# Side-chain swaps in a minibinder against a Microcystis peptidase C-terminal domain protein

The target was a peptidase C-terminal archaeal/bacterial domain-containing protein from Microcystis aeruginosa, possibly a single domain of it.

Target sequence: MGSNDTSDFYRFSVFGSRQLTAVVNGLSSDADLRLIRDIDSDGILDAGELVASSTNLGTSPESINRLLGTGDYYLQVYQFSGDTNYNLGVTLI

Starting minibinder, 88 residues: DKKVIAEFFDPNSYFFSVNSNGNEYFSKEQSRSMYELLIKEYGKDGVKKVADIFIEAFMKGKSKEEMVELFRKNGFDKFADLFDKYYQ

This is the structural model for those sequences.
């Protein structure tokens, strides 16, 4: 808990071809879910390629479903208020 | 500087879940064990079916007990036992 920031990042790697499904629920305030391919491997939302996003309004659940190729990726939970509660669930098949 | 809350890469890890405080509902090792059981007992088709059940139930905010029941109803009793033990 070092800081109150607007984003939480979750790094993962894909080898080959994998189906990612990521969902966010239990939101106490508005948040977006973004999937970013990490071009430079050092990892926060930057000039990397935005692959997909979920921008539902309010506290509605967020979800992304994408077939991914080999690469390094981040899931970003962008927290508009900075103190959002949430749960993140991910499968990578 | 960029900030990474968690890294969850494991080539044999098909499942993870975490809350906003960074607390995992199960560890990387538990996720690996869940995958290994699924492959051994039910094959790749079983992994896919269980992953789909988990994600849909998670998205709908189902309780641990409801998820366990869904796994059992779909014929994944051994996995349901392991999930019940691990999921927090």
């Amino acid at each position: 808990m070092g800081s109150n920031d607007t984003s939480d990042f979750y790094r993962f790697s894909v080898f080959g071809s994998r189906q990612l499904t990521a969902v966010v629920n239990g939101l106490s305030s508005d948040a977006d879910l973004r999937l970013i391919r990490d071009i430079d491997s050092d990892g926060i939302l930057d000039a990397g390629e935005l692959v997909a996003s979920s921008t539902n309004l309010g506290t509605s659940p967020e979800s992304i479903n994408r077939l991914l190729g080999t690469g390094d990726y981040y899931l970003q939970v962008y927290q508009f208020s900075g103190d959002t509660n949430y749960n993140l669930g991910v499968t990578l098949i | 500087d960029k900030k990474v809350i968690a890294e969850f890469f494991d080539p044999n890890s098909y499942f993870f879940s975490v809350n906003s405080n960074g607390n995992e509902y199960f560890s990387k090792e538990q996720s690996r064990s869940m995958y290994e059981l699924l492959i051994k007992e039910y094959g790749k088709d079983g992994v896919k079916k269980v992953a789909d059940i988990f994600i849909e139930a998670f998205m709908k905010g189902k309780s641990k007990e409801e998820m366990v029941e869904l796994f059992r109803k779909n014929g994944f009793d051994k996995f349901a036992d392991l999930f019940d033990k691990y999921y927090q």

The site consisted mostly of β-strands. The binder's N-terminal loop ran along target residues D8 to F15, while its first strand and flanking loops formed backbone hydrogen bonds with the target between Y86 and L92. Its second helix lay across a face that included target T21, V23, G89 and T91.

All structures and binding effects below were predicted by computation, and experiments might show something different. Each design was made from, and compared with, the best one so far, called the incumbent. Swaps always refer to binder residues.

## V4A

Shortening V4 to alanine in the N-terminal loop left the modelled interaction unchanged. Valine had only grazed target F9, R11 and Y74, and alanine still grazed F9, so there was probably little to lose. The starting design remained the incumbent.

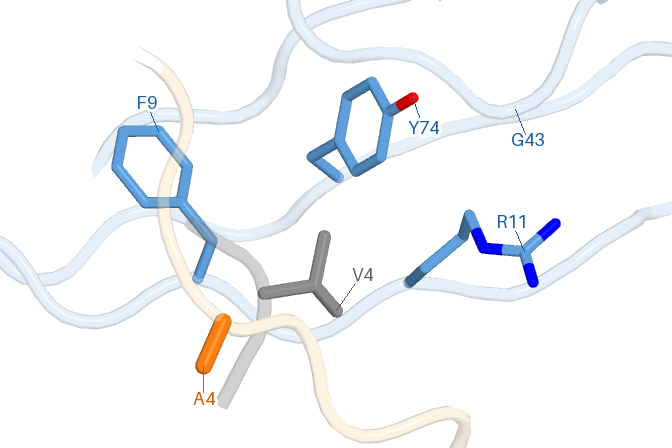
V4A, with the old side chain in gray, the new one in orange, and target F9, R11, G43 and Y74 in blue. Here and below, any dashes link polar atoms that lie close in one sampled model; the text goes by what most predictions agree on, which may be fewer bonds.

## F58S

In the second helix, F58S was computed to be unfavorable and was dropped. The phenylalanine had covered target V23, N25, N87, L88 and G89, and its backbone had hydrogen-bonded to N25. Serine retained only V23, and binder I55 lost contact with target V90. A small polar side chain apparently could not cover this broad patch.

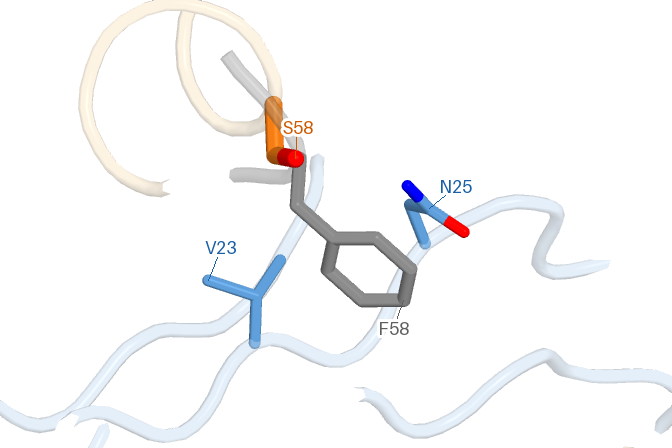
F58S near target V23 and N25, with the old binder superimposed on the new pose.

## K2R

K2R, near the N-terminus, made no appreciable difference to predicted binding. Lysine had rested against target I44 and formed a salt bridge with D46, whereas arginine found no lasting partner despite its equal charge. The salt bridge therefore seemed dispensable. The incumbent kept K2.

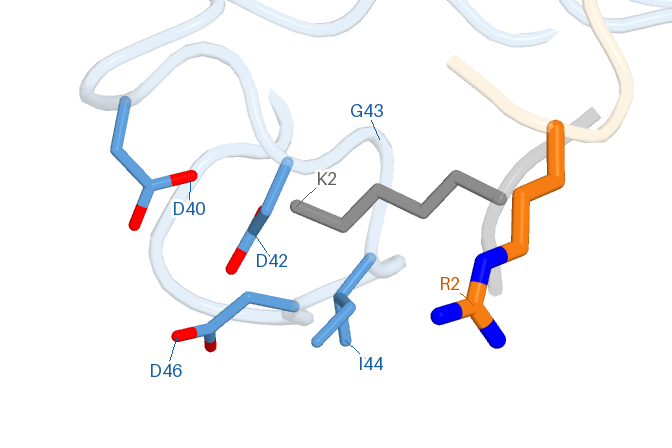
K2R beside target D40, D42, I44 and D46.

## E7Q

Removing a loop charge with E7Q was computed to be neutral and was not adopted. Glutamate had only skimmed target R11, and glutamine skimmed R11 and F12. Nearby opposite charges need not form a useful pair.

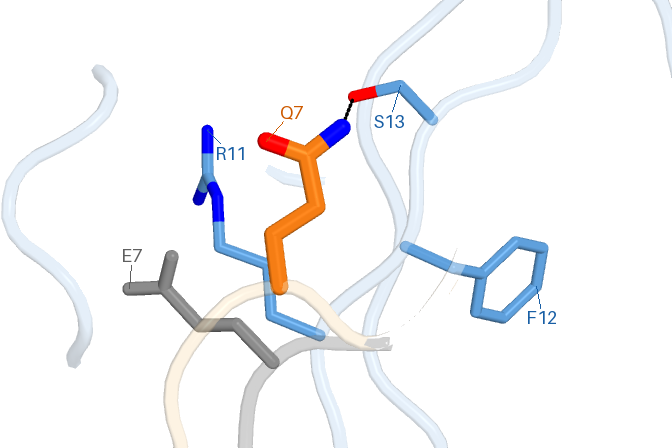
E7Q with target R11, F12 and S13.

## S20G, Y25F and V47R

Together, S20G, Y25F and V47R gave a predicted loss, and none was kept. Just past the strand, G20 preserved the main-chain hydrogen bond to target Y86 but gave up serine's side-chain bond and its packing against N85 and Y86. In the loop, F25 still touched target N87 but had no hydroxyl to bond with it, and in the helix R47 lost valine's faint contact with target I93. The missing hydroxyls offered a plausible explanation, though no swap was isolated.

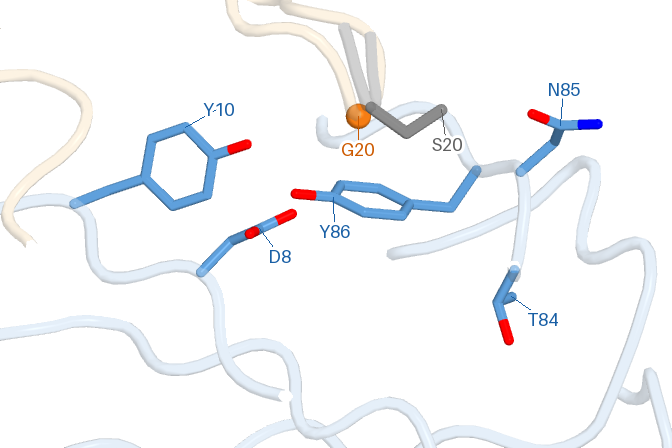
S20G among target Y10, T84, N85 and Y86.

## Y14L

With Y14L, just before the strand, the modelled interaction held level and the incumbent stayed. Leucine kept the backbone hydrogen bond to target L92 and the contact with I93, but no longer packed against L92. The aromatic ring appeared to be optional.

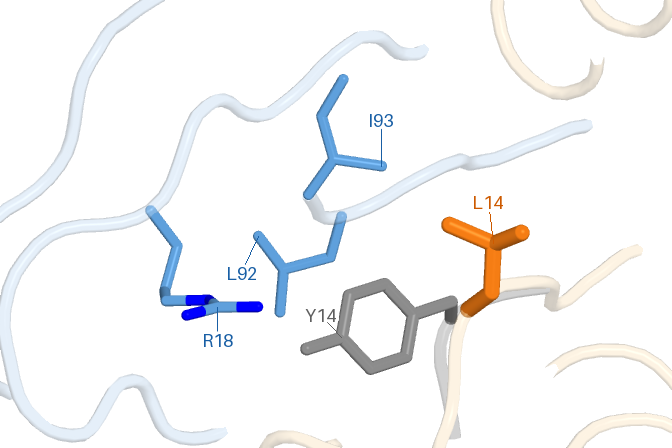
Y14L next to target R18, L92 and I93.

## V47W

The helix swap V47W brought neither a predicted gain nor a loss, and was left behind. Tryptophan settled against target I93, which valine had hardly reached, but binder Y14 lost its own contact with I93. Along with shifts elsewhere, this suggested that the added bulk merely redistributed contacts.

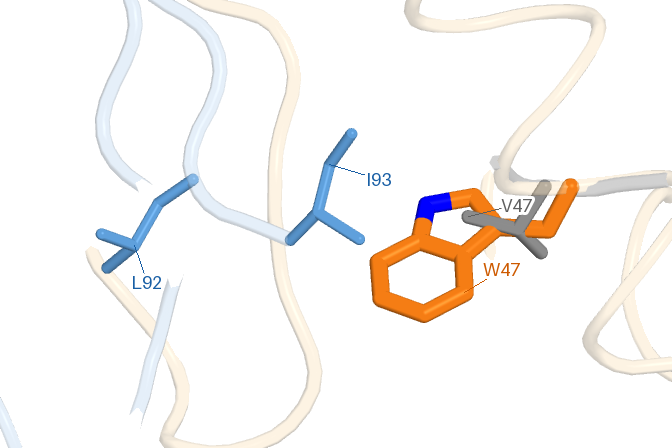
V47W alongside target L92 and I93.

## N19M, Y25F and F58L

The modelled interaction got weaker with N19M, Y25F and F58L, so the starting design stood. In the strand, M19 gained packing against target Y10 and L88 and a backbone bond to L88, while the backbone bond to target V90 passed from binder F16 to S17. F25 lost the hydrogen bond to target N87. L58 still covered target V23 and G89 but no longer reached N87 or L88. Either the reduced coverage or the rearranged strand pairing could have been responsible.

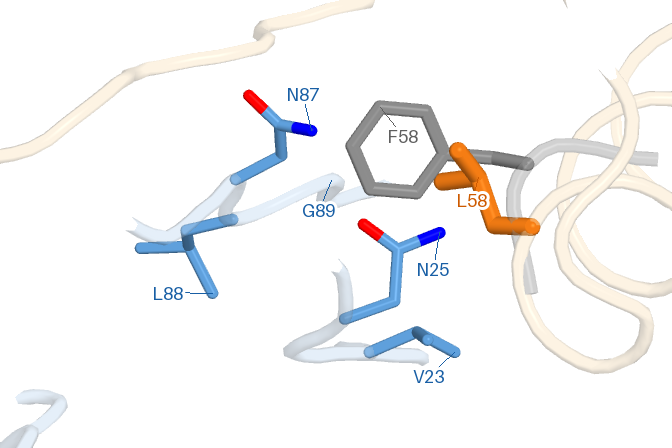
F58L facing target V23, N25, N87, L88 and G89.

## F16Y

F16Y, in the strand, was computed to be favorable, and this design became the incumbent. Tyrosine preserved the backbone hydrogen bond and packing with target V90 and also reached target Y10. Elsewhere, binder I55 gained target G89 and F58 stopped packing against target N25. The slightly longer side chain may have helped by bridging two target strands; no hydrogen bond was seen for its hydroxyl.

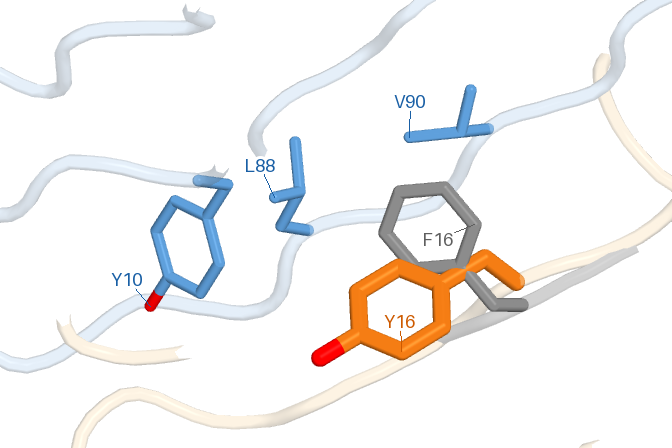
F16Y with target Y10, L88 and V90.

## F8L

A predicted loss followed the loop swap F8L, which was discarded. Phenylalanine had contacted target Y10, R11, F12 and V90. Leucine kept the backbone bond to R11 but packed against only Y10 and F12, and binder Y16 also lost its packing with V90. A new salt bridge from binder E7 to target R11 apparently did not make up for the ring's reach.

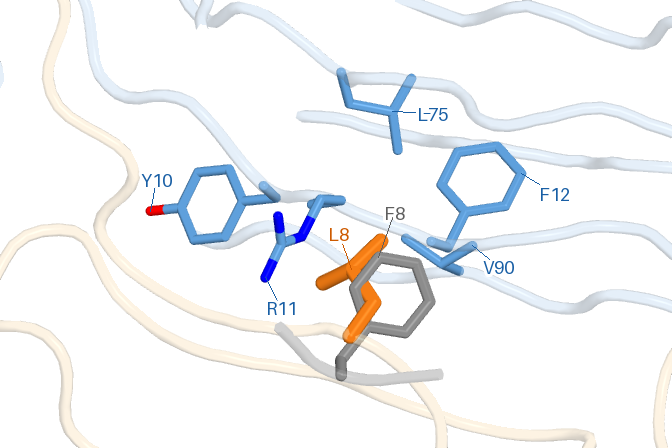
F8L among target Y10, R11, F12 and V90.

## Y14S

Y14S left predicted binding about where it was, so tyrosine stayed. Serine gave up packing against target I93, but retained the main-chain bond to L92 and added a side-chain bond to that residue's backbone. As with leucine, the result suggested that this loop position worked mainly through its backbone.

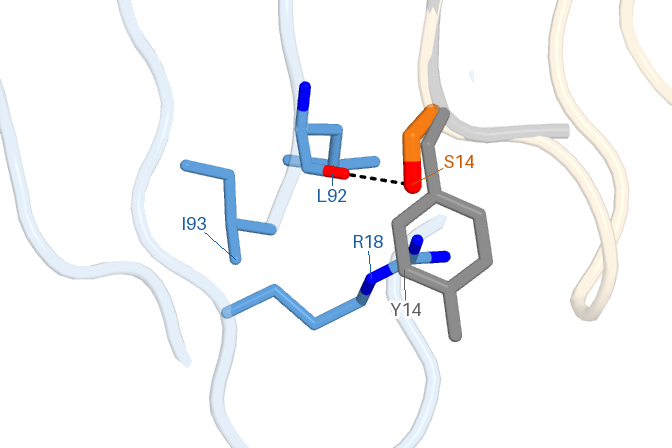
Y14S beside target R18, L92 and I93.

## K2I, E7T and F8R

The loop combination K2I, E7T and F8R was computed to be unfavorable and was set aside. I2 merely brushed target T6 and S7, where the incumbent's lysine had no stable contact. T7 traded packing against target R11 for Y10 and took over the backbone bond to R11. R8 lost target Y10, F12 and V90 and brought a positive charge close to R11. Lost ring packing would fit the F8L result, and repulsion may have added to it, but the accompanying swaps left the cause uncertain.

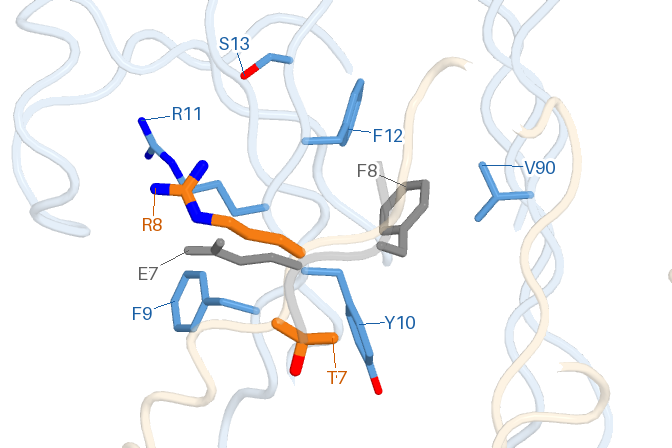
F8R and E7T near target Y10, R11, F12 and V90.

## K2P, N12Y and M59Y

K2P, N12Y and M59Y together produced a predicted gain, and all joined F16Y in the incumbent. Proline gave the previously unattached loop position 2 contacts with target F9 and L45. In the helix, methionine had touched only target V23, whereas tyrosine extended to P61 and S63 as well. Loop position 12 had no lasting target contact before or after. The added packing at either end of the site could have supplied the gain.

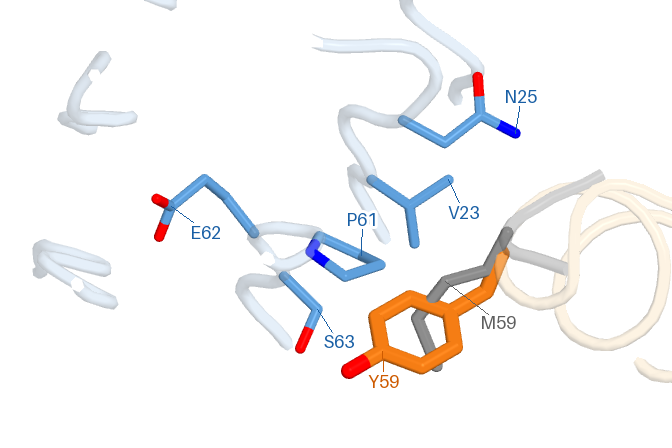
M59Y with target V23, N25, P61 and S63.

## I5K

In the N-terminal loop, I5K was neutral in the prediction and was not carried forward. Like isoleucine, lysine lay against target D8 and Y10 and bonded to the backbone of target F9. It added a salt bridge to D8, but binder K3 lost its backbone bond to target F9. That loss, or the cost of taking water away from the charges, may have offset the new pair.

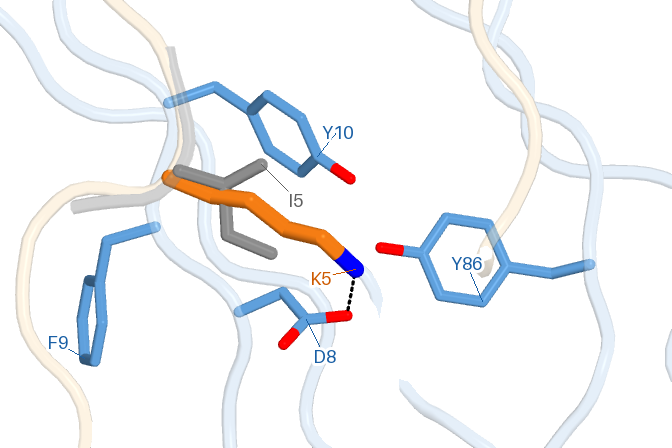
I5K near target D8, F9, Y10 and Y86.

## E7A, N19D and F58Q

Combining E7A, N19D and F58Q weakened the modelled interaction, and the incumbent stayed. A7 lost the loop's packing against target R11 at that position, and D19 lost asparagine's light contacts from the strand. Q58 hydrogen-bonded to the backbones of target V23 and N87 but packed against only V23 and G89. The binder also shifted, breaking its backbone bonds with target F9. The result was consistent with a preference for a ring at position 58, without isolating it.

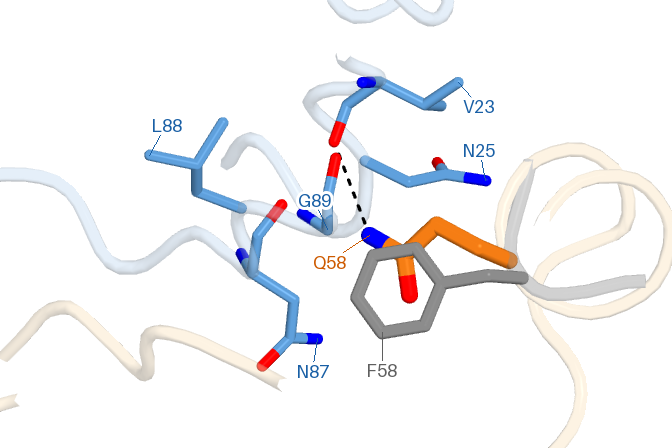
F58Q facing target V23, N25, N87, L88 and G89.

## S20L

S20L, in the loop after the strand, caused a large predicted loss and was rejected. Serine had hydrogen-bonded to the backbone of target Y86 through both its main chain and its hydroxyl. Leucine still touched target N85 and Y86, but lost those bonds and made a backbone bond to N87 instead. Binder S17 also lost its bond to target L88. A bulky side chain without a hydroxyl probably disturbed the pairing at this end of the strand.

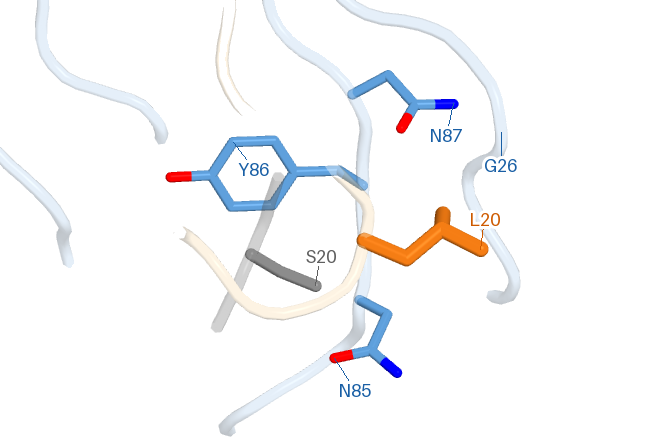
S20L near target G26, N85, Y86 and N87, with the old binder superimposed on the new pose.

## F9N

The modelled interaction was essentially unchanged by the loop swap F9N. The incumbent's phenylalanine had only grazed target S13, while asparagine hydrogen-bonded to both its side chain and its backbone. Such bonds may do little more than replace bonds to water. The binder kept F9.

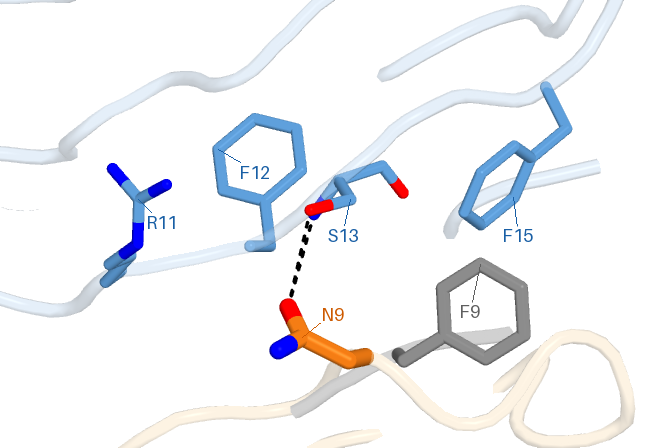
F9N beside target R11, F12, S13 and F15.

## D1Q, I5T and V18G

The design with D1Q, I5T and V18G was computed to be unfavorable and went no further. Q1 lost faint terminal contacts with target N4 and D5, and T5 stopped packing against target D8. In the strand, G18 kept the backbone bond to target L88 but lost valine's packing against Y10 and L88. Glycine also tends to destabilize strands, making it a plausible but unproven cause.

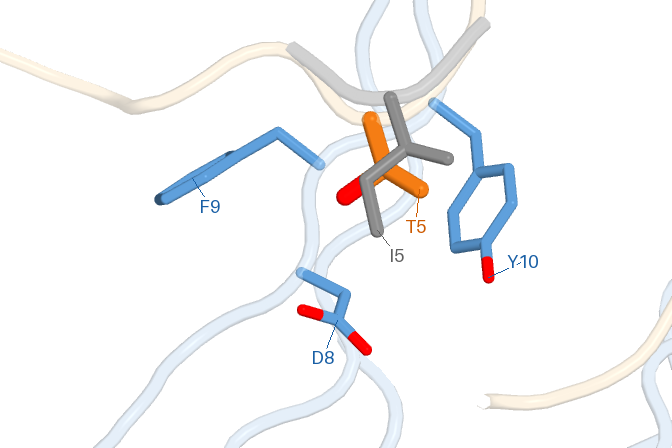
I5T with target D8, F9 and Y10.

## S17V

The modelled interaction got stronger with the strand swap S17V, which was kept. Serine had hydrogen-bonded to the backbone of target L88, whereas valine only brushed L88 and G89, and binder I55 lost target G89 and V90. These contacts did not explain the predicted gain. One possibility is that β-branched valine steadied the strand.

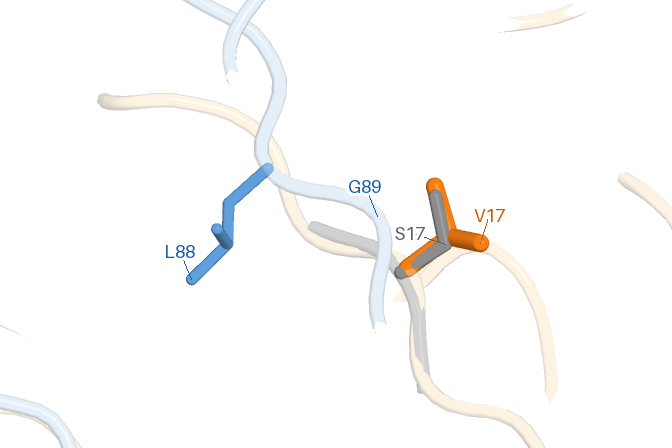
S17V next to target L88 and G89.

## The resulting design

The best design carried K2P, N12Y, F16Y, S17V and M59Y. Its modelled interaction was far stronger than that of the starting design, and its interface was predicted with confidence.

Final sequence: DPKVIAEFFDPYSYFYVVNSNGNEYFSKEQSRSMYELLIKEYGKDGVKKVADIFIEAFYKGKSKEEMVELFRKNGFDKFADLFDKYYQ

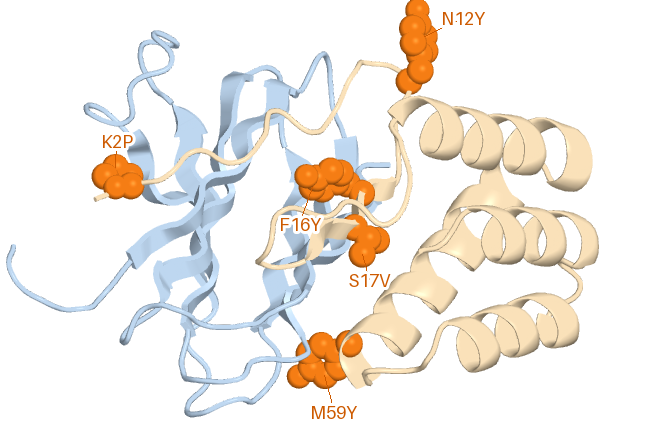
The final complex, with the target in pale blue, the binder in pale orange and the side chains that differ from the start as orange spheres.

## What this target wants from a binder

The predictions favored a binder that paired its backbone with the target's, through binder positions 14, 16, 18 and 20 against target L92, V90, L88 and Y86. Along that stretch they preferred tyrosine at 16, reaching target Y10, valine at 17, and a small hydrogen-bonding serine at 20. Valine at 18 also seemed useful, although it was changed only in combination.

On either side, the predictions favored aromatic rings: phenylalanine at 8 near target R11, and phenylalanine at 58 over target V23, N25 and N87 to G89. Tyrosine at 59 extended the helix's coverage to target P61 and S63, though its own contribution was not isolated. Binder positions 2, 4, 5, 7, 9, 14 and 47 tolerated the single swaps tried, and an extra salt bridge or hydrogen bond there brought no predicted gain.

The predictions argued most strongly against leucine in place of serine at 20, and also against smaller or polar replacements for the rings at 8 and 58. Combined swaps gave weaker grounds for avoiding glycine at 18 or 20 and for keeping the hydroxyl of binder Y25.